# A nanobody against a strand-and-loop surface of a DUF4280 protein

The surface covered by the nanobody combined two kinds of chemistry. On the target's strands, an arginine and a glutamine lay beside a hydrophobic patch of valine and leucine, while an adjoining loop offered a proline among mostly small residues. The target was a DUF4280 domain-containing protein from Actinomycetes, possibly a single domain of it. Nothing here was measured: the structures were predicted, and every effect on binding came from a model's assessment of the predicted interface.

Target sequence: MPGYLLTTATVATCPHGGSASFTASQDRVLADGAPVLVVSDSTTIAGCPFMVGNVASPCTTVRWQAPAVRVTAGDPVLLDTSVGLCLSAASAPQGTLQISTNQSKVEGT

Starting nanobody: EVQLVESGGGLVQAGGSLRLSCVASGISIRGDALAWYRQPPGNERDWVATIFGDETFYADSVKGRFTVSRDNAKNTLYLQMNSLEPEDTATYYCWDFQNEIWGQGTLVTVSS

The two are predicted to dock like this:
């Protein structure tokens, strides 16, 4: 399934409004002027206000699946068709990452 | 029509084992984030285990005792529950994060 490459400039949030931060492992392969992200790159979430009952359970990390099959930058690149599972500090899944802004010039499979 | 149907619940003695199944129809579960939740009598649903790609995640209370797995050919999610304790008594539900659907639940009762 083709999709547009995710980069360090991608804007994404957890379902509760926490903001994703991306750390790219390389700065040589770019899309629309920003380093592309790969499946092994760290993605963290800050500012998630999610509560279970009265107890805070913010999303803190993301685990990725469904990266590109053919396009790599050392590892398979992430696409806007990839799935990011948002996890609490206790590794409880709390939803999937929602991409609000991404480049639309470089597509991959 | 998309459905998840749980089965395999029942009465079991403490220390025993039970295997739950969740059969999906109308969708392929391949590549989905799939989870088991449980709802003890009179309480909220609690997360139990998740499988996502090749990764598995477990609540602390079940780690080492429960194993989540899937069989893509049978379109089925499994939960192997070993060393069951009375505190594991609950209705167990499967959940698909991508399709946002619940199953109907299967009751597990662990007697002392």
């Amino acid at each position: 399934m083709p999709g547009y490459l995710l980069t360090t400039a991608t804007v994404a949030t957890c379902p509760h409004g926490g903001s994703a931060s991306f750390t790219a492992s390389q700065d040589r392969v770019l899309a629309d002027g920003a380093p592309v992200l790969v499946v092994s790159d760290s993605t963290t979430i800050a500012g998630c206000p999610f509560m279970v009952g009265n107890v805070a359970s913010p999303c803190t990390t993301v685990r990725w699946q469904a990266p590109a099959v053919r396009v790599t930058a050392g590892d398979p690149v992430l696409l806007d068709t990839s799935v990011g599972l948002c996890l609490s500090a206790a590794s409880a899944p709390q939803g999937t990452l929602q991409i609000s802004t991404n480049q639309s010039k470089v597509e991959g499979t | 029509e998309v459905q998840l149907v749980e089965s395999g619940g029942g009465l079991v003695q403490a220390g025993g084992s039970l295997r739950l199944s969740c059969v999906a129809s109308g969708i392929s579960i391949r590549g989905d984030a799939l989870a088991w939740y449980r709802q003890p009598p009179g309480n909220e649903r609690d997360w139990v285990a998740t499988i996502f790609g090749d990764e598995t995640f477990y609540a602390d209370s079940v780690k080492g005792r429960f194993t989540v797995s899937r069989d893509n050919a049978k379109n089925t999610l499994y939960l192997q529950m070993n060393s069951l304790e009375p505190e594991d008594t609950a209705t167990y539900y499967c959940w698909d994060f991508q399709n946002e659907i619940w199953g109907q639940g299967t009751l597990v009762t662990v007697s002392s």

Residues are numbered sequentially along each chain, without an antibody numbering scheme. In the starting model, the binder's CDR2 covered the strands, with F52 on the target's Q65, V83 and L85, and both E55 and F57 against its R63. The binder's W47, T50 and F97 gathered around the target's loop at P93. Each candidate was made from the best design so far, called the parent, and compared with it.

## CDR2 over the strands

The mutation F52->P removed the binder's aromatic ring from the target's Q65, V83 and L85. This candidate scored below the parent, and the model could not place it with confidence. Proline has little reach and restricts the backbone, either of which may have unsettled CDR2.

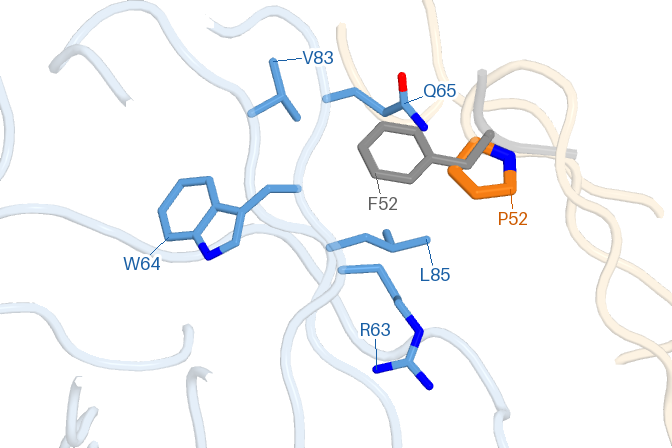
F52->P is laid onto the parent's pose, with the old side chain in gray, the new one in orange and target residues, including Q65, V83 and L85, in blue. Each close-up shows one of several predicted models, with close polar atoms joined by dashes; some don't hold up in repeat predictions, and the text doesn't count them.

F52->Y added a hydroxyl to the same ring. The candidate scored about level with the parent, which was retained. Tyrosine lay against the target's T96 instead, and the binder's F97 lost touch with target G95, so the rearrangement apparently gave about as much as it took.

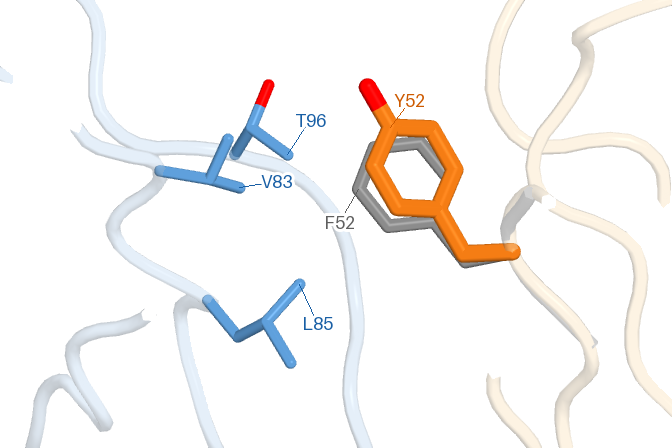
F52->Y is shown with target V83, L85 and T96, the parent laid onto the new pose.

With F52->D, a short acid replaced the ring on that patch. By the model, this candidate was less likely to bind, and no reliable pose emerged. A carboxylate is costly to strip of water, and the target's V83 and L85 probably offered nothing in return.

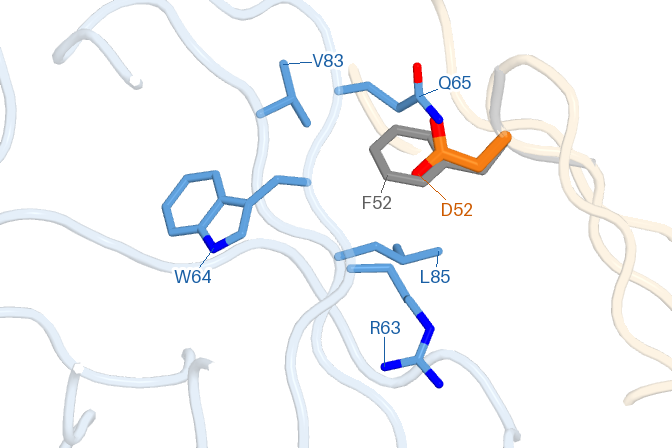
F52->D is laid onto the parent's pose beside target R63, Q65, V83 and L85.

Further along CDR2, F57->I exchanged the ring resting on the target's R63 for a branched aliphatic group. The candidate scored below the parent, with its placement uncertain. An aromatic face can stack against arginine, an interaction that hydrophobicity alone may not have replaced.

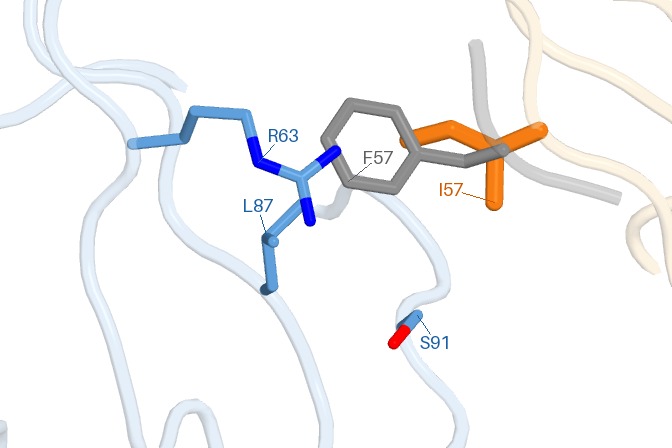
F57->I is shown near target R63, L87 and S91.

## CDR3 and CDR2 around the hydrophobic patch

Q98->F placed a ring at a CDR3 position where glutamine had made no consistent contact with the target. The model judged the candidate less likely to bind and found no dependable pose. The contacts did not explain this loss.

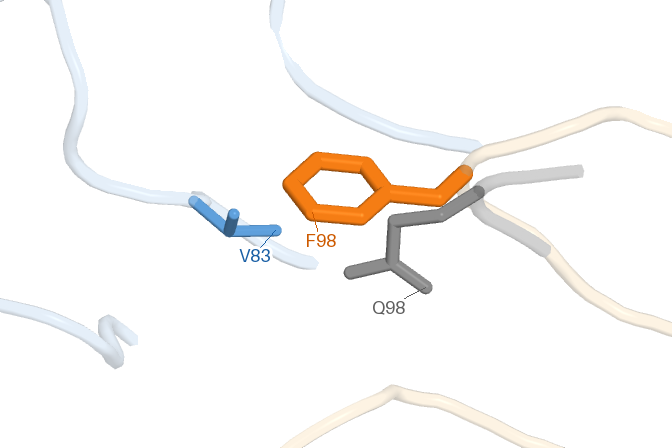
Q98->F is shown with target V83.

D54->T removed a negative charge from a CDR2 residue that also lacked a lasting target contact. The candidate scored much the same as the parent and was not carried forward. Threonine stayed clear of the target too, suggesting that the charge mattered little.

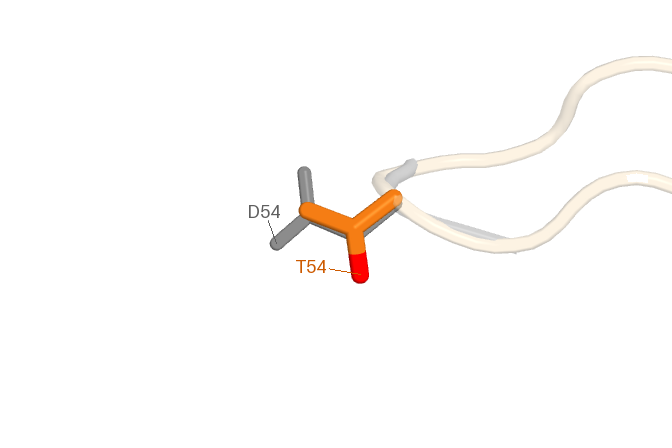
D54->T is shown with the parent laid onto the new pose and no target residue near enough to draw.

F52->V put a small hydrophobic residue where the ring had covered the target's Q65, V83 and L85. By the model, it was about as likely to bind as the parent, which stayed in place. Valine touched only L85. Taken with the other substitutions here, this suggested that the starting design needed nonpolar packing and an ordinary backbone at binder position 52, but not necessarily a ring.

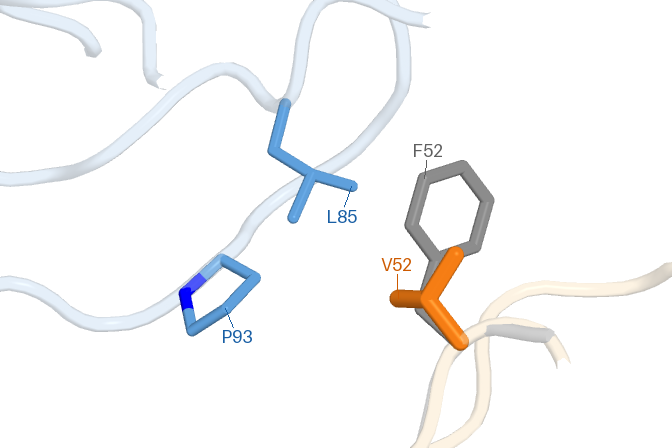
F52->V is shown with target L85 and P93, the parent laid onto the new pose.

Q98->M gave the noncontacting CDR3 glutamine a flexible, nonpolar replacement. This candidate scored below the parent and could not be positioned reliably. Since phenylalanine had fared similarly, the polar amide may have helped CDR3 keep its shape or its exposure to water.

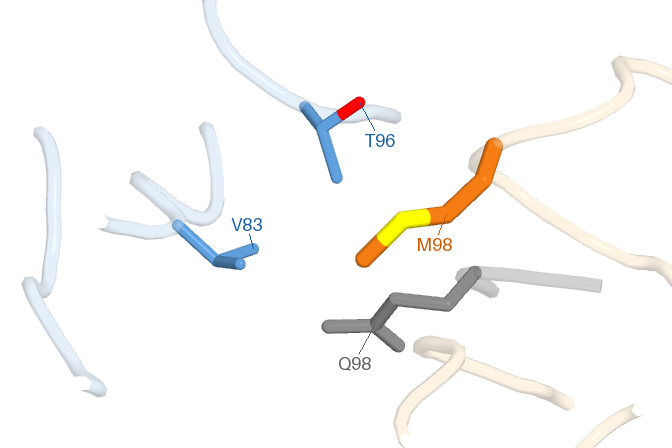
Q98->M is shown near target V83 and T96.

In F57->Q, a polar amide replaced the binder's ring on the target's R63. The candidate was less likely to bind, by the model, and its pose was unresolved. With neither isoleucine nor glutamine an adequate substitute, the flat aromatic face seemed to be what counted.

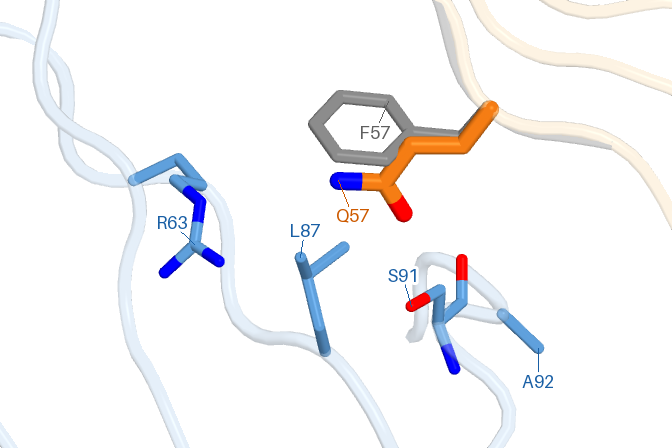
F57->Q is laid onto the parent's pose beside target R63, L87, S91 and A92.

## CDR3 and the proline loop

W95->L reduced a bulky residue at the base of the binder's CDR3 that had no stable contact with the target. The candidate scored above the parent and took its place. Leucine made no such contact either, but the binder's F57 now reached the target's S91. The benefit was presumably indirect, perhaps from neighboring side chains settling differently.

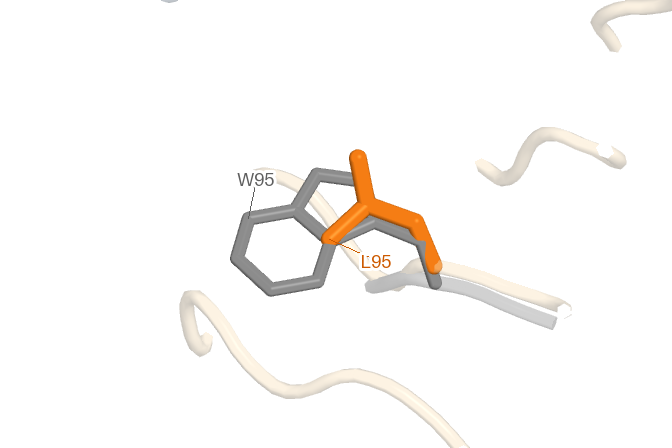
W95->L is shown with no target residue close enough to draw.

On this new parent, F97->I replaced a CDR3 ring that lay against the target's L85, P93 and G95. The candidate scored far above the parent and was adopted in turn. Isoleucine kept L85 and P93 and gave up G95. The contacts alone did not account for so large a gain, although a compact side chain may have let the two surfaces fit more closely.

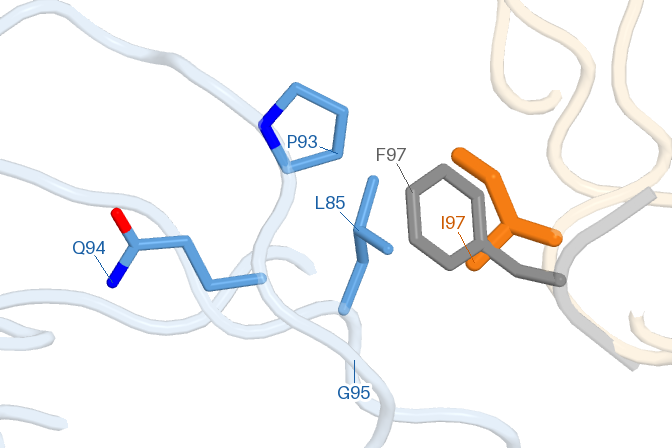
F97->I is shown against target L85, P93, Q94 and G95.

## The CDR2 turn and the arginine

E55->L, made on the W95->L/F97->I parent, removed the binder's salt bridge to the target's R63. By the model, the candidate was far less likely to bind. Leucine rested on target Q65 and the nanobody shifted, bringing its framework residues Y37 and R45 onto target V52, and E44 onto target V55. Meanwhile, binder A33 left target L85, and binder F52 left target R63 and Q65. The charge pair had probably helped to anchor this parent's pose.

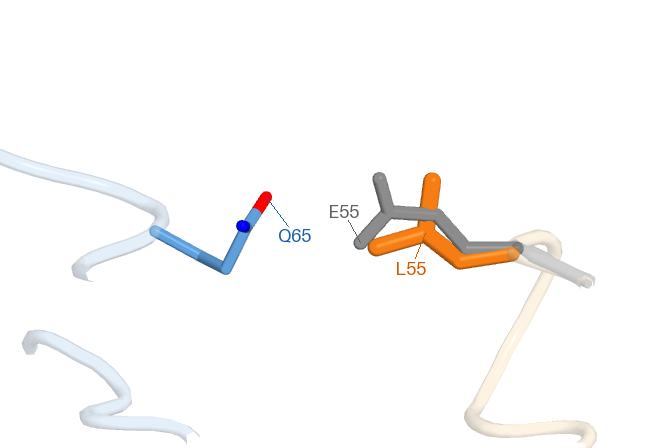
E55->L is shown with target Q65, the parent laid onto the new pose.

G53->V added a branched side chain to a CDR2 glycine that only grazed the target's Q65. This candidate scored far below the parent. Valine found no lasting partner, and the framework again moved onto the target's V52 and V55. The binder's A33, F52 and F57 lost their respective contacts with target L85, R63 and L87. The turn may have required a backbone geometry that glycine adopts most easily.

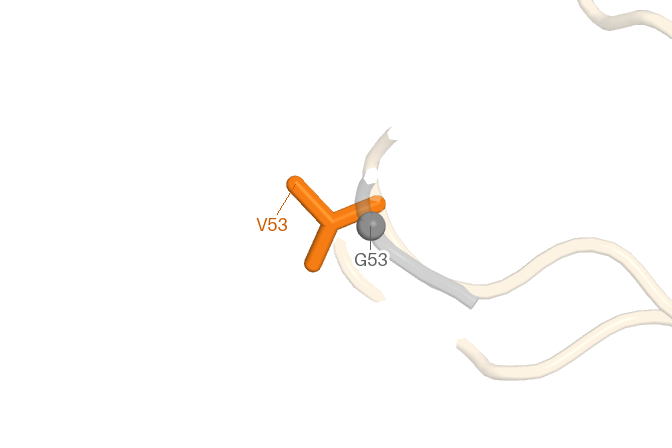
G53->V is shown with the parent laid onto the new pose and no target residue within drawing range.

G53->S made a smaller, polar addition to the same glycine beside target Q65. It too left the nanobody much less likely to bind, by the model. Serine made no consistent contact, and although binder E55 gained a hydrogen bond to target Q65, binder A33 and F57 came away from target L85 and L87. That even serine was so costly supported a need for glycine itself.

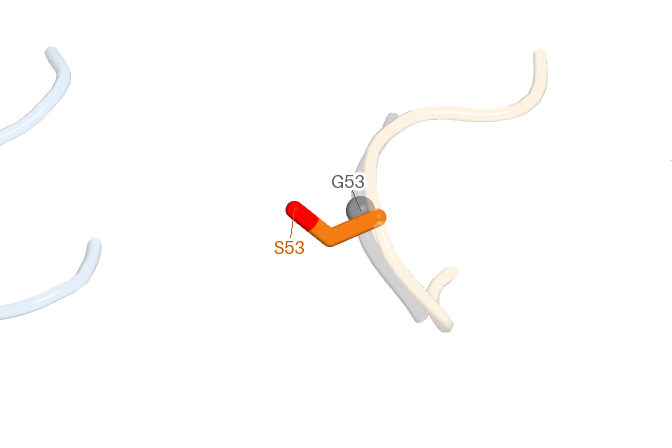
G53->S is shown with the parent laid onto the new pose and no target residue nearby.

F52->Y was then tried on this parent, in which the binder's ring spanned the target's R63, W64, Q65, V83 and L85. The candidate scored far below the parent. Tyrosine kept V83 and L85 and reached T96, while the framework swung onto target V52 and V55. Binder A33 and I97 both lost target L85, and F57 lost target L87. A hydroxyl that had been neutral in the starting design apparently did not suit the more enclosed site.

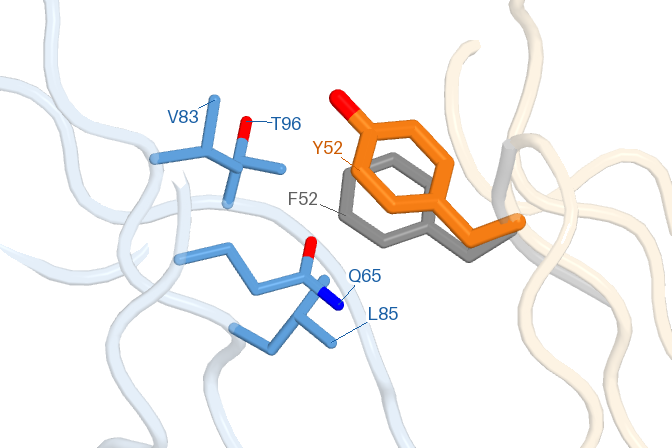
F52->Y is shown with target Q65, V83, L85 and T96, the parent laid onto the new pose.

## CDR1 and CDR2 between loop and strands

A33->M lengthened a small CDR1 side chain that touched the target's L85. By the model, this candidate was more likely to bind, and it became the parent. Methionine lay along the target's P93, Q94 and G95. The pose shifted, with the framework meeting target V52 and V55 and binder F52 leaving target R63, Q65 and V83. Similar framework contacts had accompanied large losses, so the likelier source of the gain was the flexible methionine fitting against the loop.

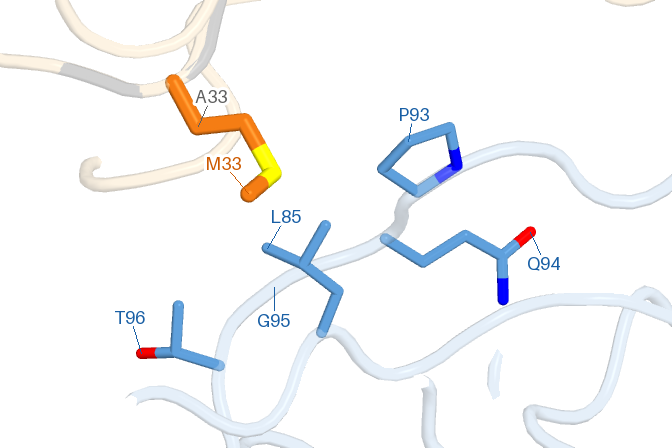
A33->M is shown with target L85 and P93 through T96, the parent laid onto the new pose.

E55->L was repeated on the methionine-bearing parent, where the glutamate formed a salt bridge with target R63 and a hydrogen bond with Q65. The candidate scored about even with the parent and was not kept. Leucine again rested on Q65. With binder M33 holding the loop, the interface seemed to depend less on the charge pair.

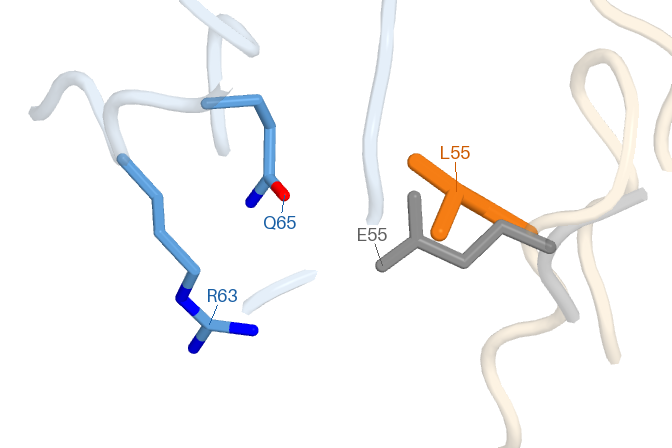
E55->L is shown beside target R63 and Q65.

## The assembled interface

The best design carried A33->M/W95->L/F97->I. It scored far above the starting nanobody, and its interface was predicted with confidence.

Final nanobody: EVQLVESGGGLVQAGGSLRLSCVASGISIRGDMLAWYRQPPGNERDWVATIFGDETFYADSVKGRFTVSRDNAKNTLYLQMNSLEPEDTATYYCLDIQNEIWGQGTLVTVSS

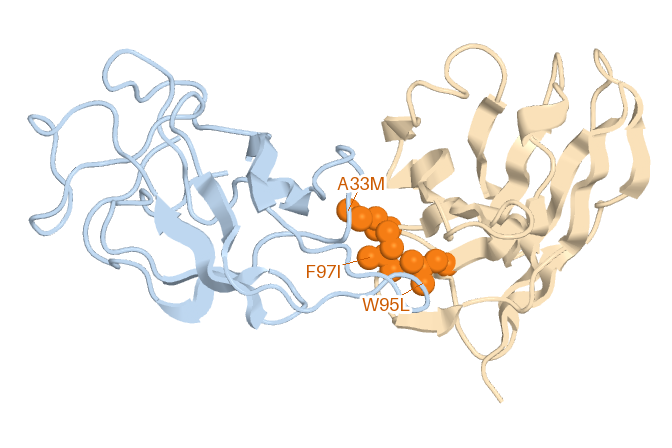
The whole final complex is shown with the target in pale blue, the binder in pale orange and the side chains that differ from the start as orange spheres.

The predictions favored nonpolar cover for the target's loop around P93: a long, flexible methionine at binder position 33 and a compact isoleucine at 97, supported by leucine rather than tryptophan at 95. The binder's W47 and T50 also held this loop, and its Y37, E44, R45 and W102 covered the target's V52 and V55, but none of these was varied.

Over the strands, the model favored an aromatic ring at binder position 57 against the target's R63, and a hydrophobic residue at 52 on its L85, with phenylalanine the safest choice. Glutamate at binder 55 paired with R63, although leucine served about as well once M33 was present. The changes to avoid, by these predictions, were proline or aspartate at binder 52, tyrosine there when the ring was closely enclosed, a side chain at G53, a nonaromatic residue at 57 and a large hydrophobic replacement for Q98.